# Changes to a minibinder against a DUF664 protein

The target is a DUF664 domain-containing protein from Gammaproteobacteria, possibly a single domain of it.

Target sequence: MMLQQFRVLAAYHRQMNRQFYAACAGLDDVELKQDRGAFFKSIFGTLNHMLLTDRLWLGGFTGQPVEFGSLDDELYADFGELRTEREHTDAAIEAWVVTLTTAALGKPFSPGPPFPLWLTVTHFFNHQTHHRGQLSALLSQCGVDYGTTDLPWVEGVAGAY

Starting binder: MIYRETVENGDKMAIIIKETSDDPADDKYEAYFYRKNPSGEFKFEEYAFLVEKTYDRLLAGEP

Backbone model:
Amino acid sequence: MMLQQFRVLAAYHRQMNRQFYAACAGLDDVELKQDRGAFFKSIFGTLNHMLLTDRLWLGGFTGQPVEFGSLDDELYADFGELRTEREHTDAAIEAWVVTLTTAALGKPFSPGPPFPLWLTVTHFFNHQTHHRGQLSALLSQCGVDYGTTDLPWVEGVAGAY
Amino acid sequence: MIYRETVENGDKMAIIIKETSDDPADDKYEAYFYRKNPSGEFKFEEYAFLVEKTYDRLLAGEP
């Protein structure tokens, strides 16, 4: 059951990114990068942070930690490049999730936080949902529709369970 | 061996950890990052796996 849940969360995460990036594609650079008072300032800053943290976690999980300057790094200044790299990362997350085993999930990941891997992986997806909530508020303030977010009804999720 | 250091730079702080092994290529690095909130308290922000270069940069006090 836990393995299936994480495959569902990965499919949901990928579909949400497709929807939110499609919604953001209708905004120009000024709108994307405008400081709106969010924790990472702008829509674009939030998108960059979400990609950075996914790559940091995935790098550690796959034994290929990534280099970064700070948690505030702008990985890509160009929206199209950011979108392409988001798509690559989502594919890598789905590929990684299918490698998980129940035995591994019951133990701490090394190196890593001292709690069971299933909790760390849950945090991995939950952290993205937290920032997606911030992103949805910013997009709503811009009058932008980002689609359905209710997990069981999201396109692509039915195929993951 | 486990090496644990607290590094601070302005409103940011990190606890950085190096775990050595018999083969240095298997050395592992991680960080717990904190940021000051409006009340001046450091709040946990993020965990990250590190490469050696990032660990060394943080240990040297670079942002």

All structures and effects on binding are computed predictions, with no experimental confirmation.

## F49I and P63L

The binder is changed by F49I and P63L, and the prediction is enhanced binding. In binder strand 4, F49 lies against target W57, G60, F109 and P111. The smaller I49 gives up W57 and picks up P65. At the binder's C-terminus, P63 only grazes target G69, whereas L63 makes a backbone hydrogen bond to target S70. Binder K28 and T54 also gain hydrogen bonds, to target S110 and the F68 backbone respectively. Either change could be responsible, and both enter the parent sequence.

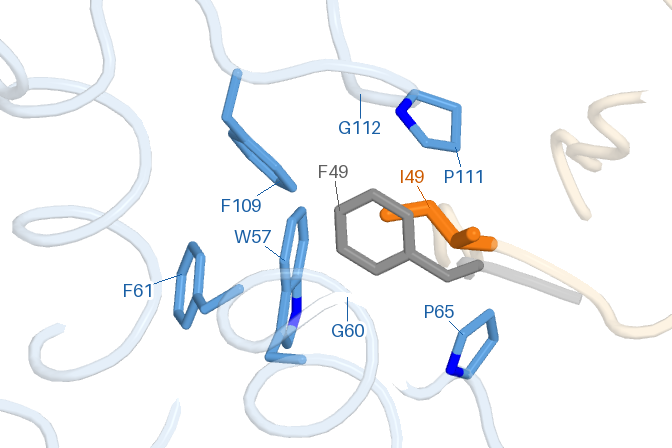
F49I among target W57, G60, P65, F109 and P111, with the old side chain gray, the new one orange and target residues blue. In every panel, a dashed line is a polar contact in that particular model; the discussion ignores those that don't recur across predictions.

## L50V, K53R and L63A

Relative to the parent sequence, L50V, K53R and L63A make a poorer predicted binder. Binder loop residue 50 still touches target F68, and R53 in helix 1 preserves the salt bridge to target E67. A63 loses the bond to target S70. The shorter valine may cover F68 less well, but the effects cannot be separated. The mutant is dropped.

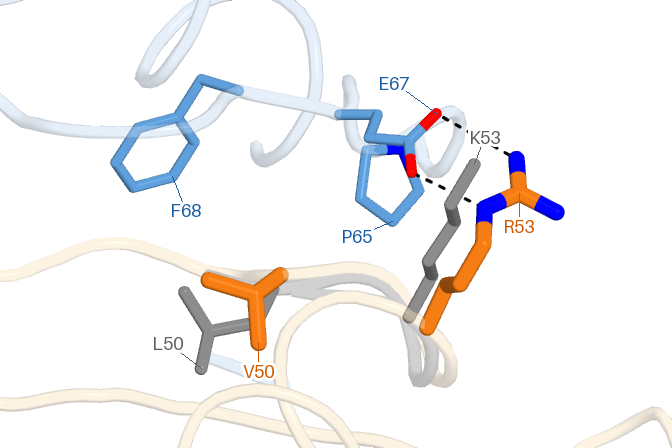
L50V and K53R beside target P65, E67 and F68.

## T54V

The binder with T54V should bind about as avidly as the parent sequence. In binder helix 1, T54 touches target F68 and hydrogen-bonds to its backbone. Valine has a similar shape but no hydroxyl, and rests against target E67 and F68. Nonpolar contact may offset the missing bond. T54 stays.

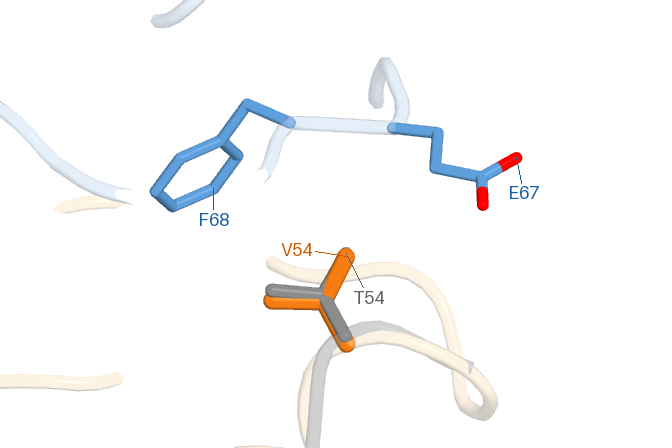
T54V next to target E67 and F68.

## E45N and K53L

With E45N and K53L, predicted affinity is lowered. Binder E45, in strand 4, lies against target F39 and L71, close to the like charge of D72. N45 removes that charge but hardly reaches F39 or L71. Binder L53 still touches target E67 but cannot form a salt bridge. These losses plausibly outweigh any relief from repulsion, and neither change is kept.

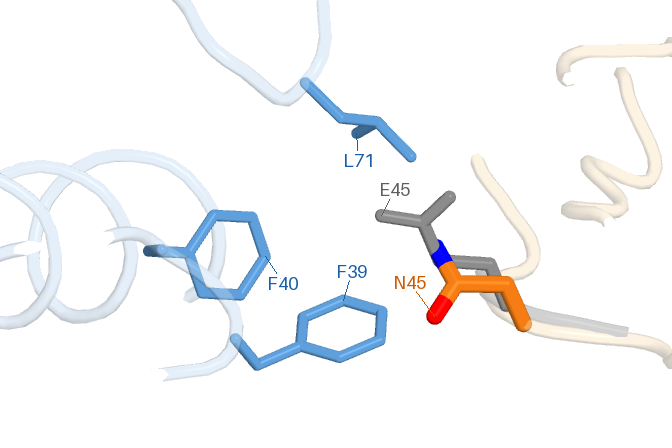
E45N near target F39, F40 and L71.

## T54V and R57K

Following T54V and R57K, the target is expected to be bound about as well as by the parent sequence. V54 again trades its hydrogen bond for nonpolar contact. Binder R57, also in helix 1, forms a salt bridge with target E67, bonds to the F68 backbone and lies over G69, while K57 merely brushes F68 and G69. The contacts do not explain why this costs so little. The parent sequence stands.

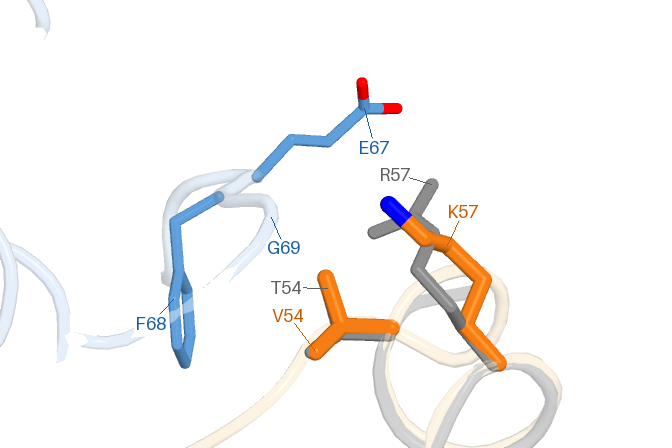
T54V and R57K alongside target E67, F68 and G69.

## K12H and R35A

Once K12H and R35A are in the sequence, modelled affinity is lower. Binder K12 in strand 2 and R35 in strand 3 both form salt bridges with target D72. Neither the shorter, mostly neutral histidine nor alanine maintains any contact. This suggests that D72 needs a positive partner, though not which one matters more. Both changes are discarded.

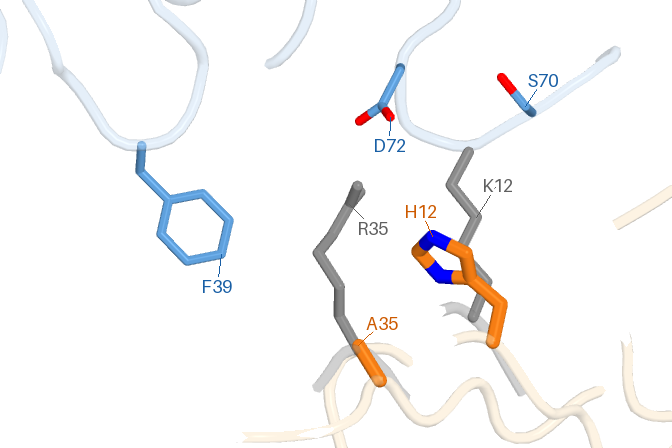
R35A and K12H near target F39, S70 and D72.

## V51T

The binder is changed by V51T alone, and enhanced binding is predicted. V51, in the binder loop after strand 4, sits against target P65, V66 and E67. Threonine keeps that fit and adds a hydrogen bond to E67. Binder T54 also shifts its hydrogen bond from the target F68 backbone to E67. The gain probably comes from offering the carboxylate a hydroxyl without altering side-chain shape. T51 joins the parent sequence.

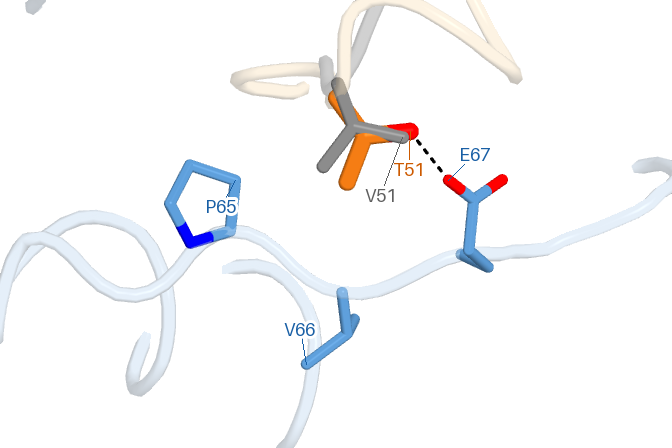
V51T against target P65, V66 and E67.

## E8I, S21G and T54V

Relative to the parent sequence, E8I, S21G and T54V make a far poorer predicted binder. Binder E8, in strand 1, has no stable target contact, but I8 presses against target L71 and D72. Binder loop position 21 stays clear of the target, and V54 loses the bond to target E67. Binder K12 loses its salt bridge to D72, K28 its bond to target S110, and F33 its contact with target F68. New contacts with target L56 and G112 apparently do not compensate. The mutant is set aside.

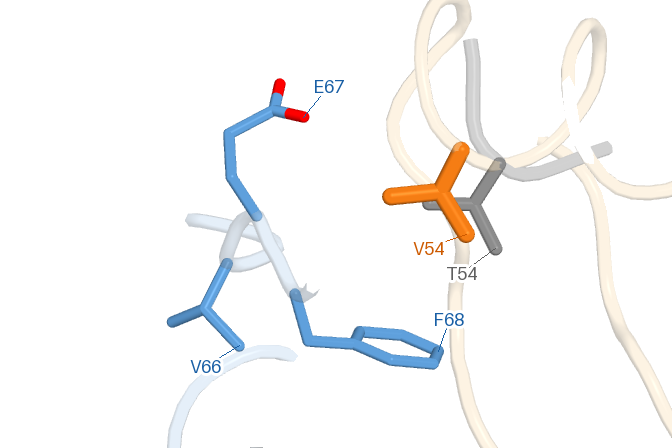
T54V beside target V66, E67 and F68.

## E8I and T54V

The binder with just E8I and T54V should bind far less avidly than the parent sequence. The drop therefore does not require S21G. Binder I8 now meets target S70 and D72, and the K12 salt bridge, the K28 bond to S110 and the T54 bond to E67 vanish again. Binder D11 also comes close to the like charge of D72. Since T54V was tolerated earlier, E8I is the likelier cause, perhaps by crowding the aspartate with a nonpolar group, although that earlier parent lacked T51. Neither change is kept.

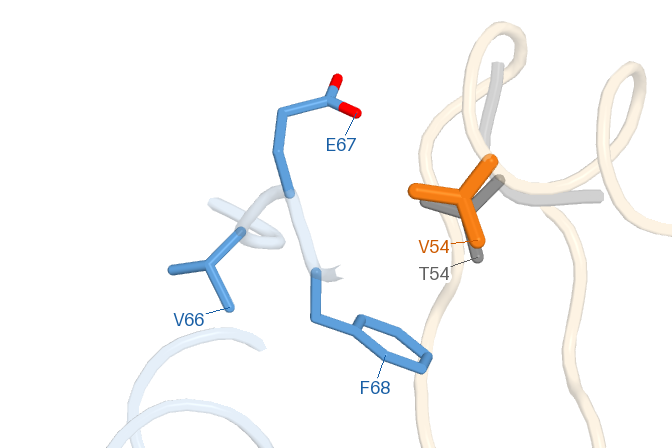
T54V with target V66, E67 and F68.

## Y32F, E46Q and I49V

Consider Y32F, E46Q and I49V: together they raise predicted affinity. In binder strand 3, Y32 skims target P114, while F32 makes no lasting contact. In strand 4, Q46 extends from target L71 to T53 and L56, and V49 keeps target G60, P65 and P111 but releases F109. Between them, binder Y47 gains hydrogen bonds to the target backbone at P111 and G112, and binder A48 reaches target L56. A neutral residue at 46 and a smaller one at 49 may let the strand settle closer, though no change is isolated. All three enter the parent sequence.

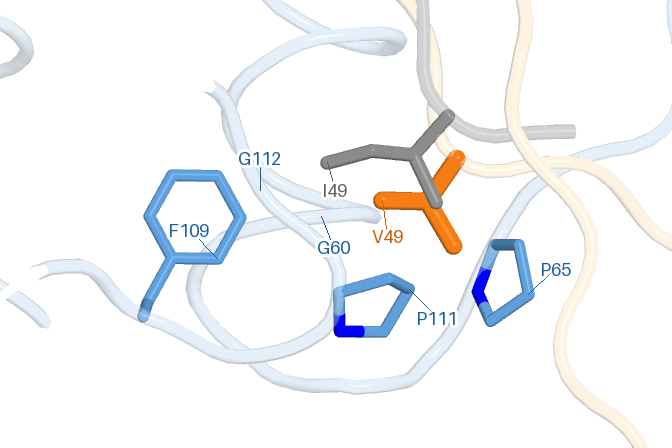
I49V among target G60, P65, F109, P111 and G112.

## F32Y, E45D and L63G

Following F32Y, E45D and L63G, the target should be bound about as well as by the parent sequence. Binder Y32 lightly touches target G112 to P114, the shorter D45 nearly loses target L71, and G63 gives up what is now only a faint contact with target S70. Unless effects cancel, these positions have some latitude. The parent sequence is retained.

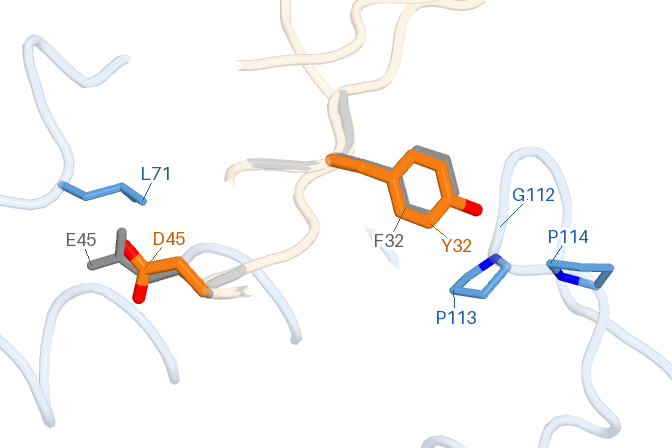
E45D and F32Y near target L71, G112, P113 and P114.

## V49L and L50F

Once V49L and L50F are in the sequence, predicted affinity is essentially unchanged. Binder L49 leaves target P111, lies along G60, G63 and P65, and forms a backbone-to-backbone hydrogen bond with V66. Binder F50 touches target F68 as leucine does. Binder Y47 loses its bond to the target G112 backbone, while binder E30 gains one. This looks like an even exchange, and the changes are not carried forward.

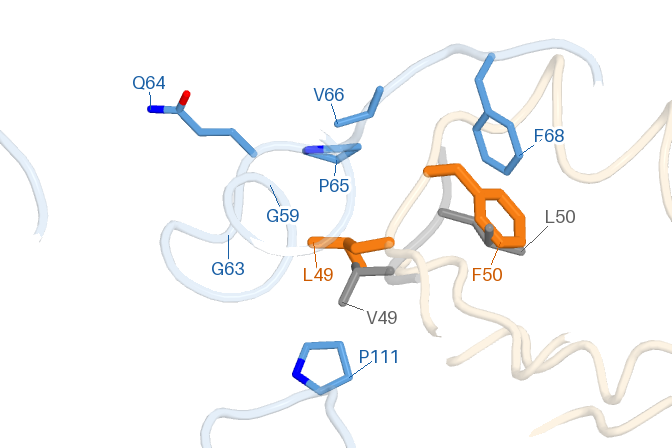
V49L and L50F beside target G63, P65, V66, F68 and P111.

## T54V

The binder is changed by T54V, now with T51 present, and no net effect on binding is predicted. V54 loses the hydrogen bond to target E67 but lies against E67 and F68, while binder A48 slips off F68. The hydroxyl again seems dispensable, which strengthens the case that E8I caused the earlier large drops. T54 remains.

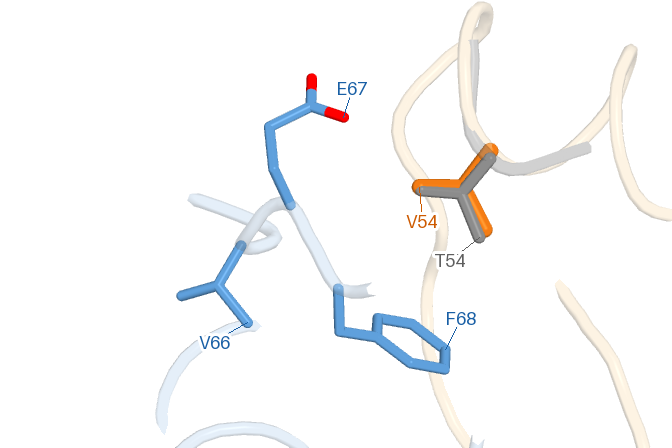
T54V against target V66, E67 and F68.

## F32L, R35H and L50S

Relative to the parent sequence, F32L, R35H and L50S make a poorer predicted binder. Binder L32, like F32, stays off the target. H35 loses the salt bridge to target D72, and the small, polar S50 leaves target F68, only grazing P65. Binder Q46 also loses target T53, and Y47 its bond to the target P111 backbone. Losing the charge at 35 or the bulk at 50 could each explain the result. The mutant is dropped.

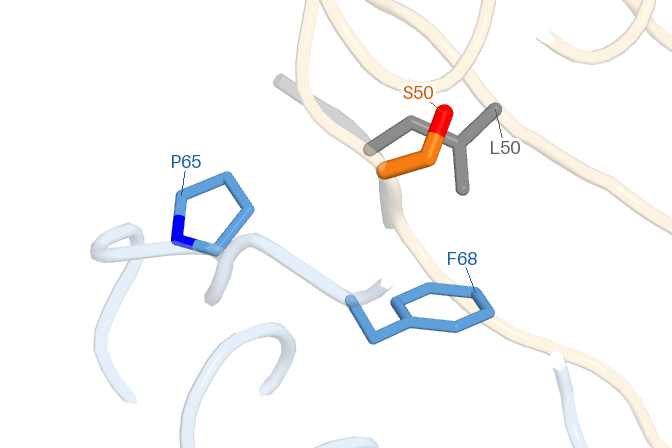
L50S near target P65 and F68.

## Y29E, E45M and A48P

The binder with Y29E, E45M and A48P is expected to bind far less avidly than the parent sequence. Before the changes, binder Y29 in strand 3 brushes target P111, E45 touches target L71, and A48 nestles against target L56 and F68. The mutant cannot be placed reliably on the target, so its contacts are unknown. Proline lacks a backbone NH and may disrupt strand 4, but the other changes could contribute. None is kept.

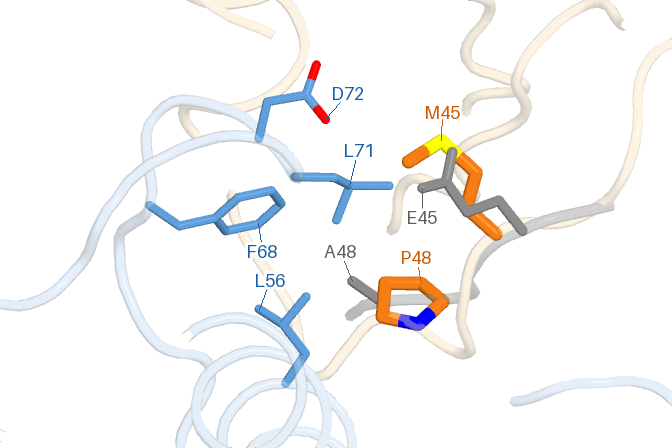
A48P and E45M laid onto the parent's pose, near target L56, F68, L71 and D72.

## E45P and E62A

With E45P and E62A, predicted affinity is greatly lowered. Binder P45 loses target L71, and its neighbour Q46 loses target L56. In the binder's C-terminal loop, position 62 skims target G69 as either residue. A proline distorting strand 4 is the more plausible cause, although it is not tested alone. The parent sequence stands.

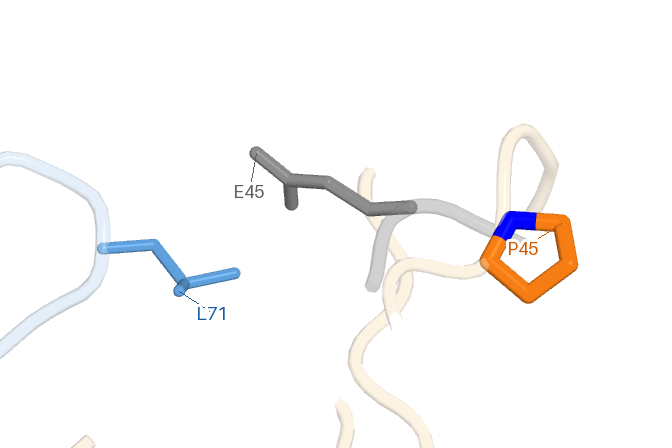
E45P beside target L71.

## The final sequence and the target's preferences

The best design comes from the Y32F, E46Q and I49V mutant. It differs from the start by Y32F, E46Q, F49V, V51T and P63L, and is predicted to bind far better, with a confidently modelled interface.

Final binder: MIYRETVENGDKMAIIIKETSDDPADDKYEAFFYRKNPSGEFKFEQYAVLTEKTYDRLLAGEL

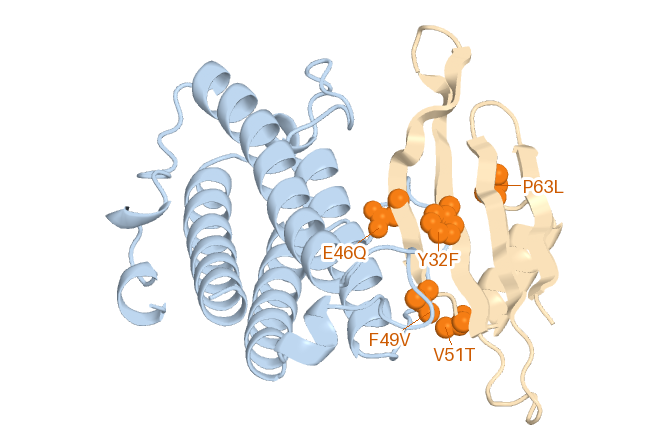
The final complex, with the target pale blue, the binder pale orange and side chains that differ from the start as orange spheres.

The predictions favor an intact binder strand 4 with a largely nonpolar face. Q46 and A48 meet target L56, Y47 covers target W57 and bonds to the P111 and G112 backbone, and a medium aliphatic residue at 49 fits by target G60 and P65. Binder F33 and a bulky hydrophobic residue at 50, leucine or phenylalanine, cover target F68. Binder K28 holds target S110 and P111.

The target's acidic residues appear to want polar partners: long, positive side chains at binder 12 and 35 for D72, and threonine at 51 for E67, the only gain traced to a single change. Binder 54 accepts threonine or valine, and 57 tolerates lysine.

The predictions disfavor isoleucine at binder 8, proline in strand 4, small residues at 50, and removal of the positive charges at 12, 35 or 53, although each of these is inferred from mutants carrying several changes.